Target, a TIGR00725 family protein from Pseudomonadota (possibly a single domain of it): MRTPVAVIGTRTPTPAQEQAAEQTGLLLARHGLTVLCGGRAGVMEAVCRGVAHGGGLSIGLLPDTEPEAANPYVTVPLATGIGVARNALIARAAHSLIAIGGGYGTLSEIAFALQFGRPVFLLEGAPAVDGATRCANPDEALEQVAHTVLRLPVSAAT

Starting binder, a 63-residue minibinder: MMTLEEVEKLSDEEYAALMRKYLGPNVSPEEAAERIEEAARFFGGNKEMRVVLLNIAMKEYEK

Structure prediction before any mutation:
């Protein structure tokens, strides 16, 4: 069973945010982790591009009614037709989440994830929320995911 | 720290034994086995992920 790691974030990334998203996707793919995202533009597209480069699998859970709305790098496009409510489904479905930049949509997904008891890791200007863990780079985010997989405490504190 | 080359040479049984050794001081043998099995379900035995997990467990053991 392969419960995915979600990657969420801004639709309008800076170059640094885009690079972090692509690297995150590459690392998750190379470490055998399935990636879940919203399947659209920005961070979602960059992470799927990294996943494709790493030979992995990305699931795009789309707000749209048609799977063709997915960015070109999504492996498995899943149309839901439920619009913004899709954000809660991403948070529920994930083992843990990595957020890269973002605004209100990302903040809503972080809040759902924390309410559902899912660990959240923040990169590249993702909004700060009590209970989420900020990471300096994608390698640290992967290491934090690995801690949660072993049911060890997230290591941001000491 | 273990390298990918070193980890690639481990059988599944050898990998599990090392993980139990490094998790063991803090958890029962039964809990360690459960965590190892559960973790493997997330990444399907991927060798690069095994490197990450072994090195995390070794750091915890050395504390």
């Amino acid at each position: 069973m392969r419960t995915p790691v979600a990657v969420i974030g801004t639709r309008t990334p800076t170059p640094a945010q885009e690079q972090a998203a692509e690297q995150t996707g590459l690392l998750l793919a190379r470490h055998g982790l399935t990636v879940l995202c919203g399947g659209r533009a920005g961070v979602m597209e960059a992470v799927c591009r990294g996943v494709a480069h790493g030979g992995g699998l990305s699931i795009g859970l789309l707000p749209d009614t048609e799977p063709e709305a997915a960015n070109p790098y999504v492996t498995v496009p899943l149309a839901t037709g439920i619009g913004v409510a899709r954000n809660a489904l991403i948070a529920r479905a994930a083992h843990s989440l990595i957020a890269i930049g973002g605004g209100y949509g990302t903040l809503s997904e972080i809040a759902f994830a924390l309410q559902f008891g899912r660990p959240v890791f923040l990169l590249e200007g993702a909004p700060a929320v009590d209970g989420a863990t900020r990471c300096a780079n994608p390698d640290e985010a992967l290491e934090q995911v690995a801690h949660t997989v072993l049911r060890l405490p997230v290591s941001a504190a000491t | 720290m273990m390298t990918l080359e070193e980890v690639e040479k481990l059988s599944d049984e050898e990998y599990a034994a090392l993980m139990r050794k490094y998790l063991g001081p803090n958890v029962s043998p039964e809990e360690a086995a459960e965590r190892i099995e559960e973790a493997a379900r997330f990444f399907g035995g991927n060798k690069e992920m095994r490197v990450v997990l072994l090195n995390i467990a070794m750091k915890e053991y050395e504390k």

The site comprised the target's helical stretch from E143 to L150, the loop residue R151 just beyond it, and a patch around H31. The binder's helix 3 set E34, R35 and E38 near R151, and F42 and F43 against target V149 and G32, respectively. Its helix 4 laid M49, L53 and I56 over target A146. All structures and binding outcomes here were computed, not measured.

Round 1 tried F43->Y + I56->V, which, per the model, probably boosted affinity. Y43 only brushed target H31, G32 and L33, while the shorter V56 kept A146 and H147 but let go of E143 and L150. Nearby, binder F42 and M49 reached target L33, and L53 reached V149. Closer seating of these neighbors may have helped, though neither substitution could be credited alone. This design became the reference, the best so far and the basis for further substitutions.

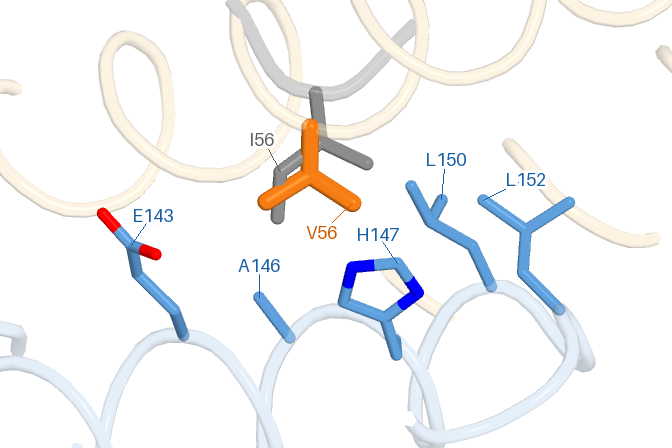
I56->V near target A146, H147 and L150, with the old side chain gray, the new one orange and target residues blue. Throughout, dashed lines are the polar contacts of just the one model drawn; a bond that most other predictions lack is treated as absent in the text.

In round 2, N26->V + F42->D was predicted to make a better binder than the reference. V26 grazed target L152, where asparagine had made no lasting contact. D42 gave up the phenylalanine's packing on L33, H95 and V149, lying instead against target M1 and R2 and hydrogen bonding to the M1 backbone. Binder Y43 now packed on G32, L33 and V149, so removing one ring may have let its neighbor settle. Both substitutions were carried into the new reference.

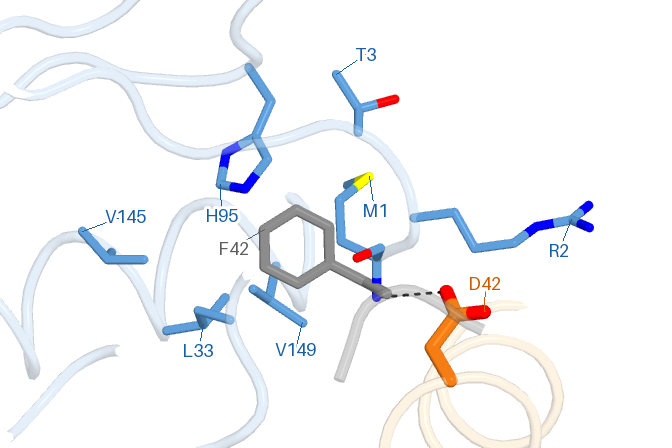
F42->D among target M1, R2, L33, H95 and V149.

With round 3's E38->Q + V52->A, the target was expected to be held about equally tightly. Q38 replaced a salt bridge to target R151 with a hydrogen bond, and binder E34 formed a bridge in its stead, perhaps compensating. A52 only skimmed target H31, on which valine had packed. The reference stood.

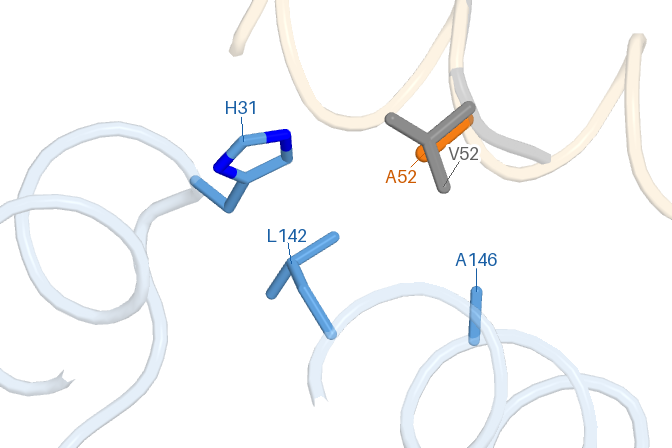
V52->A beside target H31, L142 and A146.

Once V26->R + Y43->L was made in round 4, the modelled interaction was severely undermined. R26 found no steady partner. Y43 had hydrogen bonded to the target's M1 backbone; leucine, with no hydroxyl and less reach, packed on M1 and L33 but lost that bond along with G32 and V149. Binder D42 lost its bond to M1 too. I suspect position 43 mattered more, and neither change was kept.

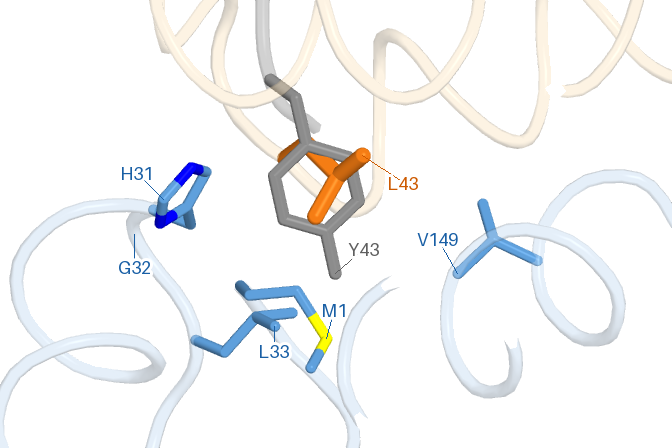
Y43->L near target M1, G32, L33 and V149.

For predicted binding, round 5's R35->W + E38->D was highly detrimental. R35 had hydrogen bonded to the backbone of target L150 and R151, despite sitting near the latter's positive charge. Tryptophan bonded to the V149 backbone instead and packed on V149 and L150, while binder M19 came off L150. Since D38 kept the salt bridge to R151, losing the arginine seemed the likelier cause. The pair was dropped.

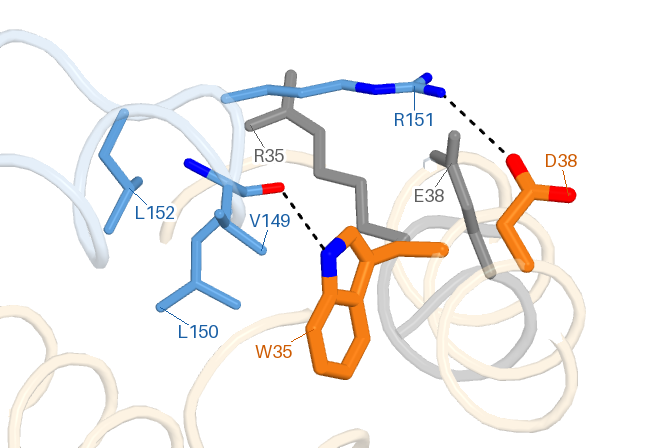
R35->W + E38->D beside target V149, L150 and R151.

Round 6 brought R35->K + A39->Y, which the model suggested lowered affinity. Lysine retained the like charge near target R151 without the arginine's backbone bonds, suggesting that the branched guanidinium group mattered more than charge alone. Y39 packed on target L150 and bonded to its backbone, but binder M19 again lost that residue. The reference was unchanged.

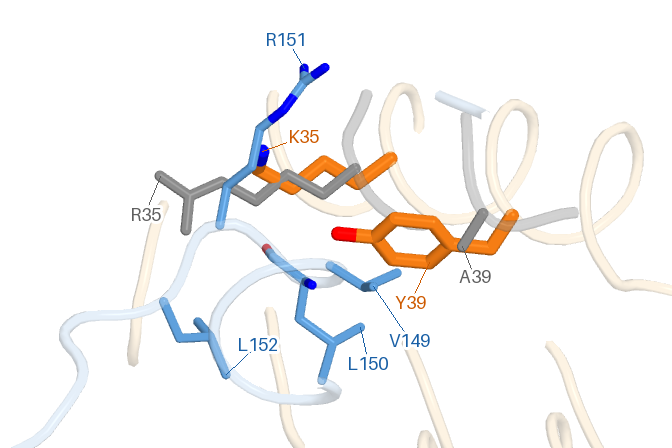
R35->K + A39->Y beside target L150 and R151.

Against the reference, round 7's E48->A + K59->R was predicted to leave binding essentially unchanged. Alanine still packed on target H31, implying that the carboxylate at 48 added little, and R59 made the same salt bridge to target E143 as the lysine. Neither was adopted.

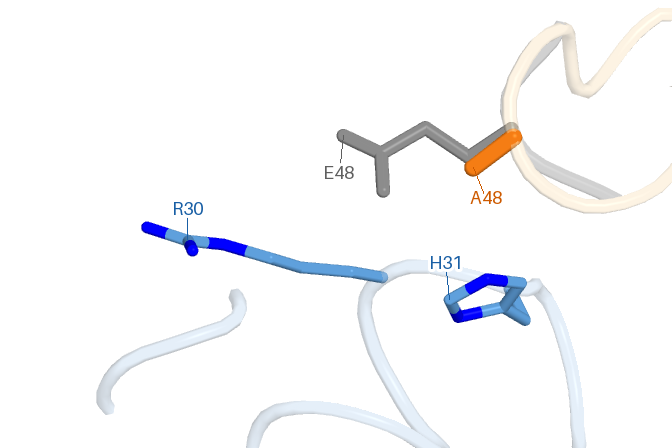
E48->A next to target R30 and H31.

With Y43->R + M49->L in round 8, the target was expected to be held far more weakly. R43 kept a hydrogen bond to the target's M1 backbone but lost G32 and V149, and the branched L49 kept H31 but lost L33. Evidently that bond was not enough, and packing around L33 probably counted as well. Both were discarded.

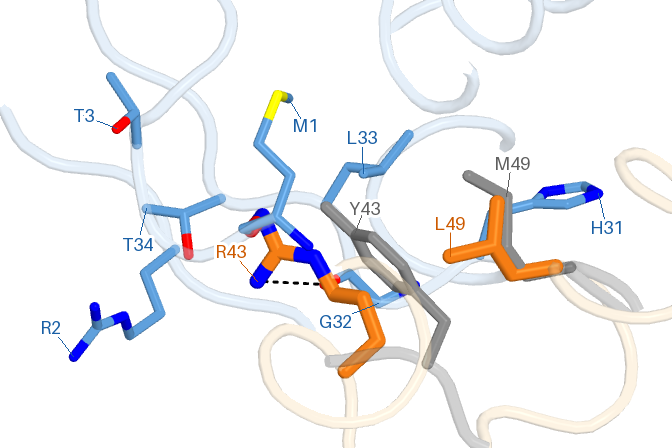
Y43->R + M49->L around target M1, H31, G32 and L33.

Once round 9 introduced E31->W + V56->L, the computed interaction was greatly weakened. Binder E31 had formed a salt bridge with target R151, against which tryptophan merely packed. L56 spread from target H147 onto A146, L150 and L152, yet binder R35 lost its backbone bonds to L150 and R151. The extra hydrophobic contact apparently could not pay for the disturbed polar network, and the reference stayed.

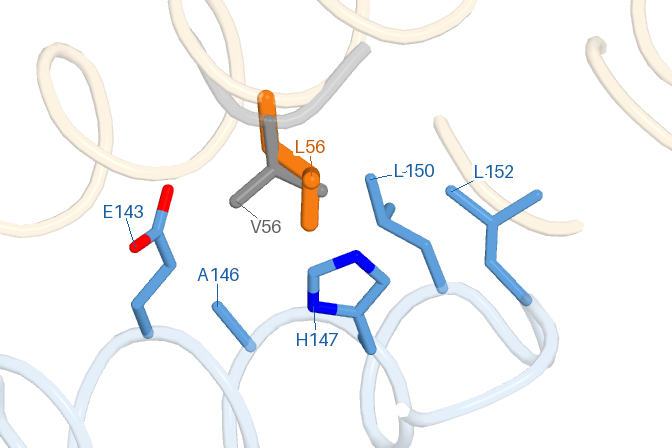
V56->L against target A146, H147, L150 and L152.

In round 10, Y43->W + M49->G was strongly detrimental to modelled binding. Glycine removed the side chain that had covered target H31 and L33. W43 bonded to the H31 backbone rather than to M1 and reached L142 and A146, perhaps moving into the vacated space. Glycine also tends to destabilize helices, a possible further cost. The pair was rejected.

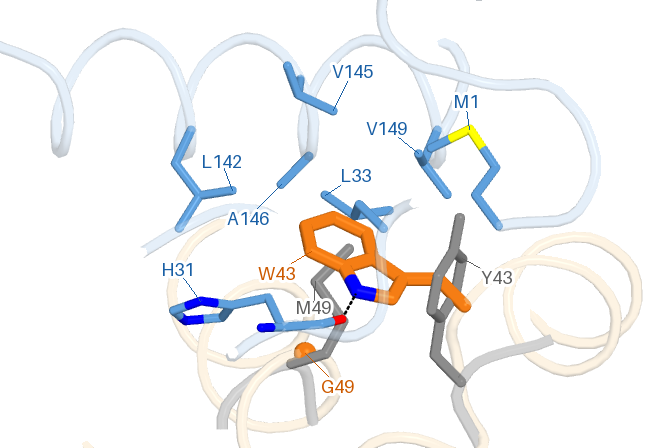
Y43->W + M49->G among target H31, L33, L142, A146 and V149.

Round 11 tested K9->A + D42->M, which, per the model, probably did not alter affinity. Position 9 made no steady target contact either way. M42 left the target's N-terminus for L33, H95 and V149, the old phenylalanine's partners, and binder Y43 lost its packing on G32, L33 and V149. The two side chains seemed to compete for one surface in a roughly even trade, so the reference remained.

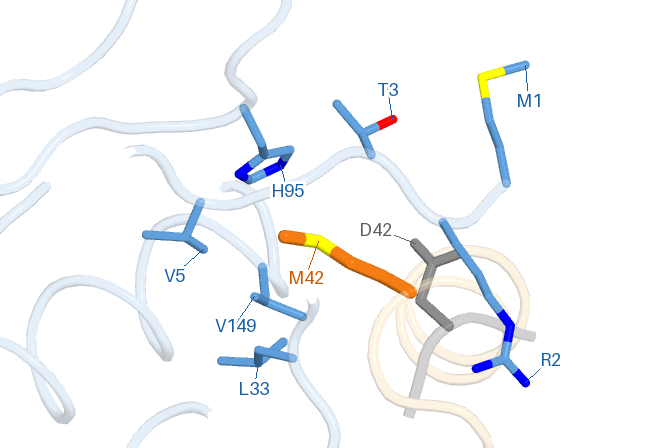
D42->M near target M1, R2, L33, H95 and V149, with the old binder laid onto the new pose.

Round 12's E48->L + L53->Q was predicted to give a far poorer binder. The model could not place it reliably, so there were no new contacts to read. L53 had sat on target A146, V149 and L150, and a polar amide would suit that nonpolar patch badly. As position 48 had tolerated alanine, Q53 was the stronger suspect. Neither was retained.

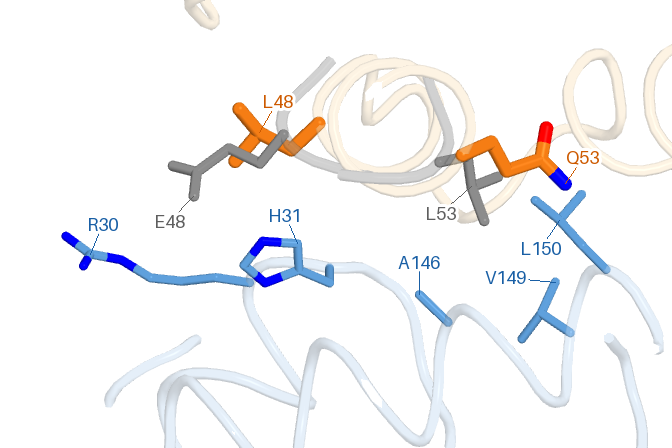
E48->L + L53->Q near target H31, A146, V149 and L150, with the variant laid onto the earlier design's pose.

With E38->D + M49->Q in round 13, the target was expected to be held more weakly. D38 still bridged to target R151. Q49 packed on target H31 and bonded to its backbone but lost L33, as leucine and glycine had, which argued for methionine's long, flexible, nonpolar chain. The reference held.

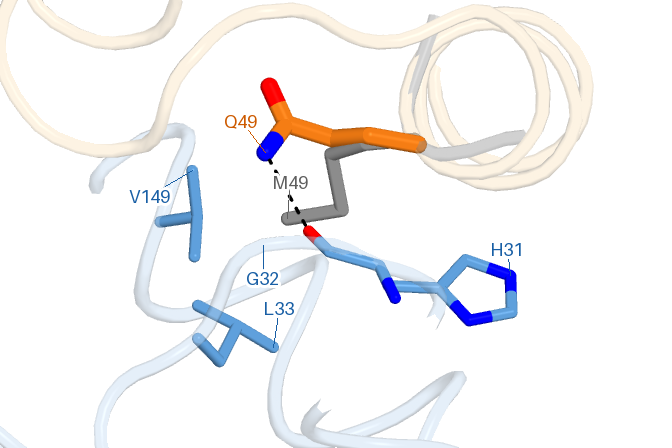
M49->Q near target H31, G32 and L33.

Once D42->M + M58->I was made in round 14, the predicted interaction was about as strong as in the reference. Position 58 stayed clear of the target. This time M42 only grazed target M1 and R2, without the aspartate's hydrogen bond, so that bond looked dispensable and the methionine's placement uncertain. The pair was not taken forward.

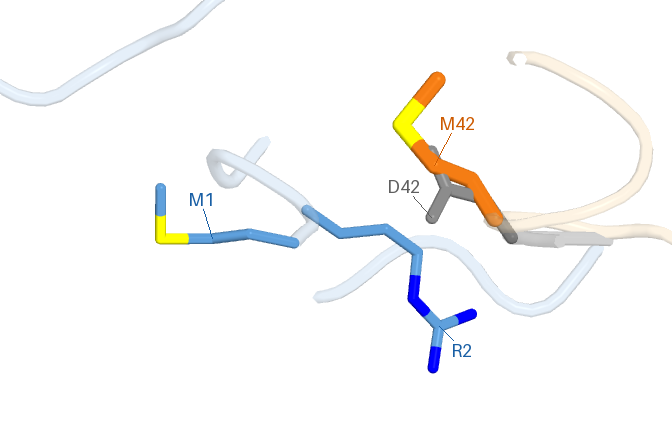
D42->M beside target M1 and R2.

For computed binding, round 15's R35->Y + L53->Y was very damaging. Y35 packed on target L150 and R151 without the arginine's backbone bonds. Y53 touched the same target residues as leucine, but binder V52 came off H31 and binder E60 lost its hydrogen bond to H147, as though the larger ring had shifted helix 4. Both were set aside.

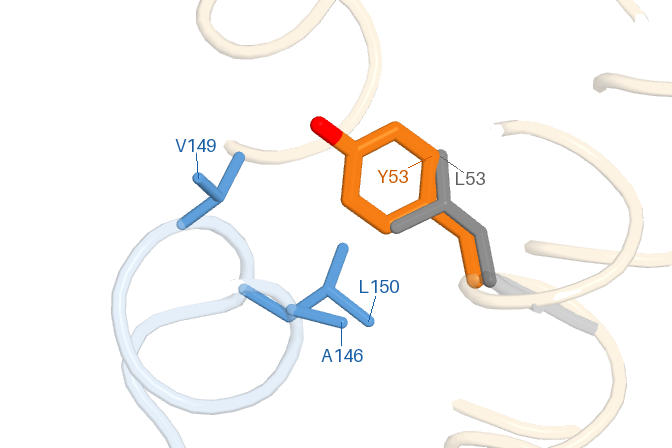
L53->Y over target A146, V149 and L150.

Round 16 made A39->K + D42->E, which the model indicated sharply lowered affinity. Alanine had only just reached target L150; lysine packed on V149 and bonded to its backbone, but brought another positive charge close to R151. E42 traded the bond to target M1 for a backbone-mediated one with R2. Repulsion or crowding at 39 was plausible, though the longer acid could have contributed. The reference was kept.

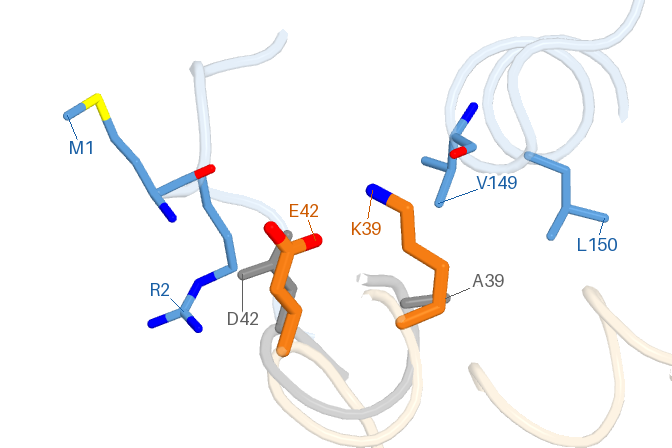
A39->K + D42->E near target M1, R2, V149 and L150.

In round 17, R35->E + L53->F was predicted to leave a much poorer binder than the reference. E35 formed a salt bridge with target R151, but the arginine's backbone bonds disappeared, as did the bridge from binder E38. F53 covered the leucine's patch while binder V52 again left target H31. Opposite charge was apparently insufficient, though the ring may have shared the blame, and neither was adopted.

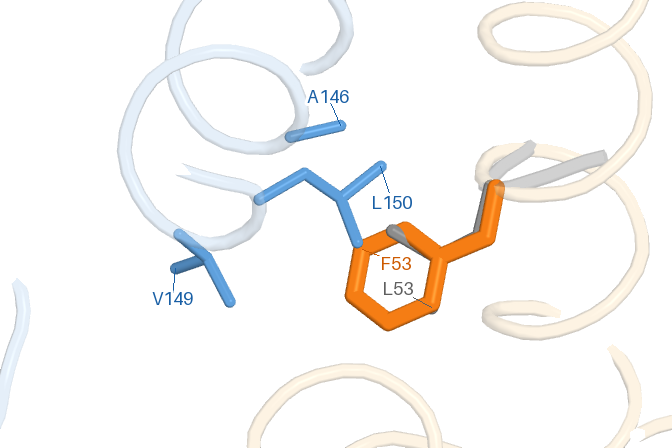
L53->F over target A146, V149 and L150.

The best design overall was therefore that of round 2, carrying N26->V + F42->D + F43->Y + I56->V. It had a confidently modelled interface and was predicted to bind far better than the start.

Final binder: MMTLEEVEKLSDEEYAALMRKYLGPVVSPEEAAERIEEAARDYGGNKEMRVVLLNVAMKEYEK

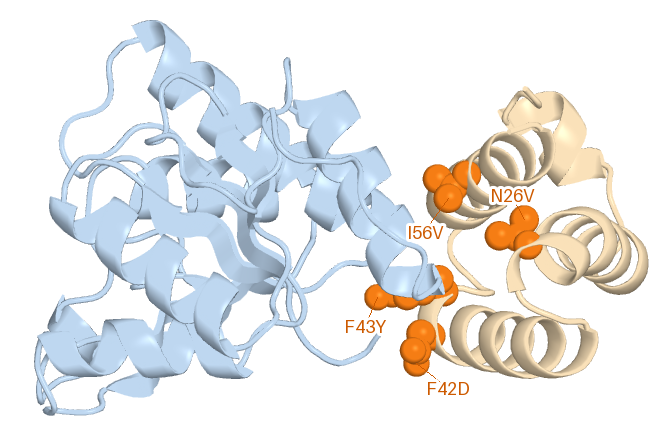
The final complex, with the target pale blue, the binder pale orange and side chains that differ from the start as orange spheres.

Since substitutions always came in pairs, the preferences at single positions were inferences. At the target's L150 and R151, the predictions favored binder R35 bonding to the backbone, with E31 and E38 pairing with the R151 side chain and a small alanine at 39. Around target H31 and L33, they favored M49 and a tyrosine at 43, which combined ring packing with a bond to the M1 backbone. Along the target helix, they favored a medium aliphatic L53 on A146, V149 and L150, a compact V56 on H147, and a positive residue at 59 facing E143.

Binder position 42 accepted aspartate or methionine, and alanine was tolerated at 48 and 52. The predictions argued against replacing R35, Y43 or M49, enlarging 39, or putting a polar or aromatic side chain at 53, even when the newcomer made contacts of its own.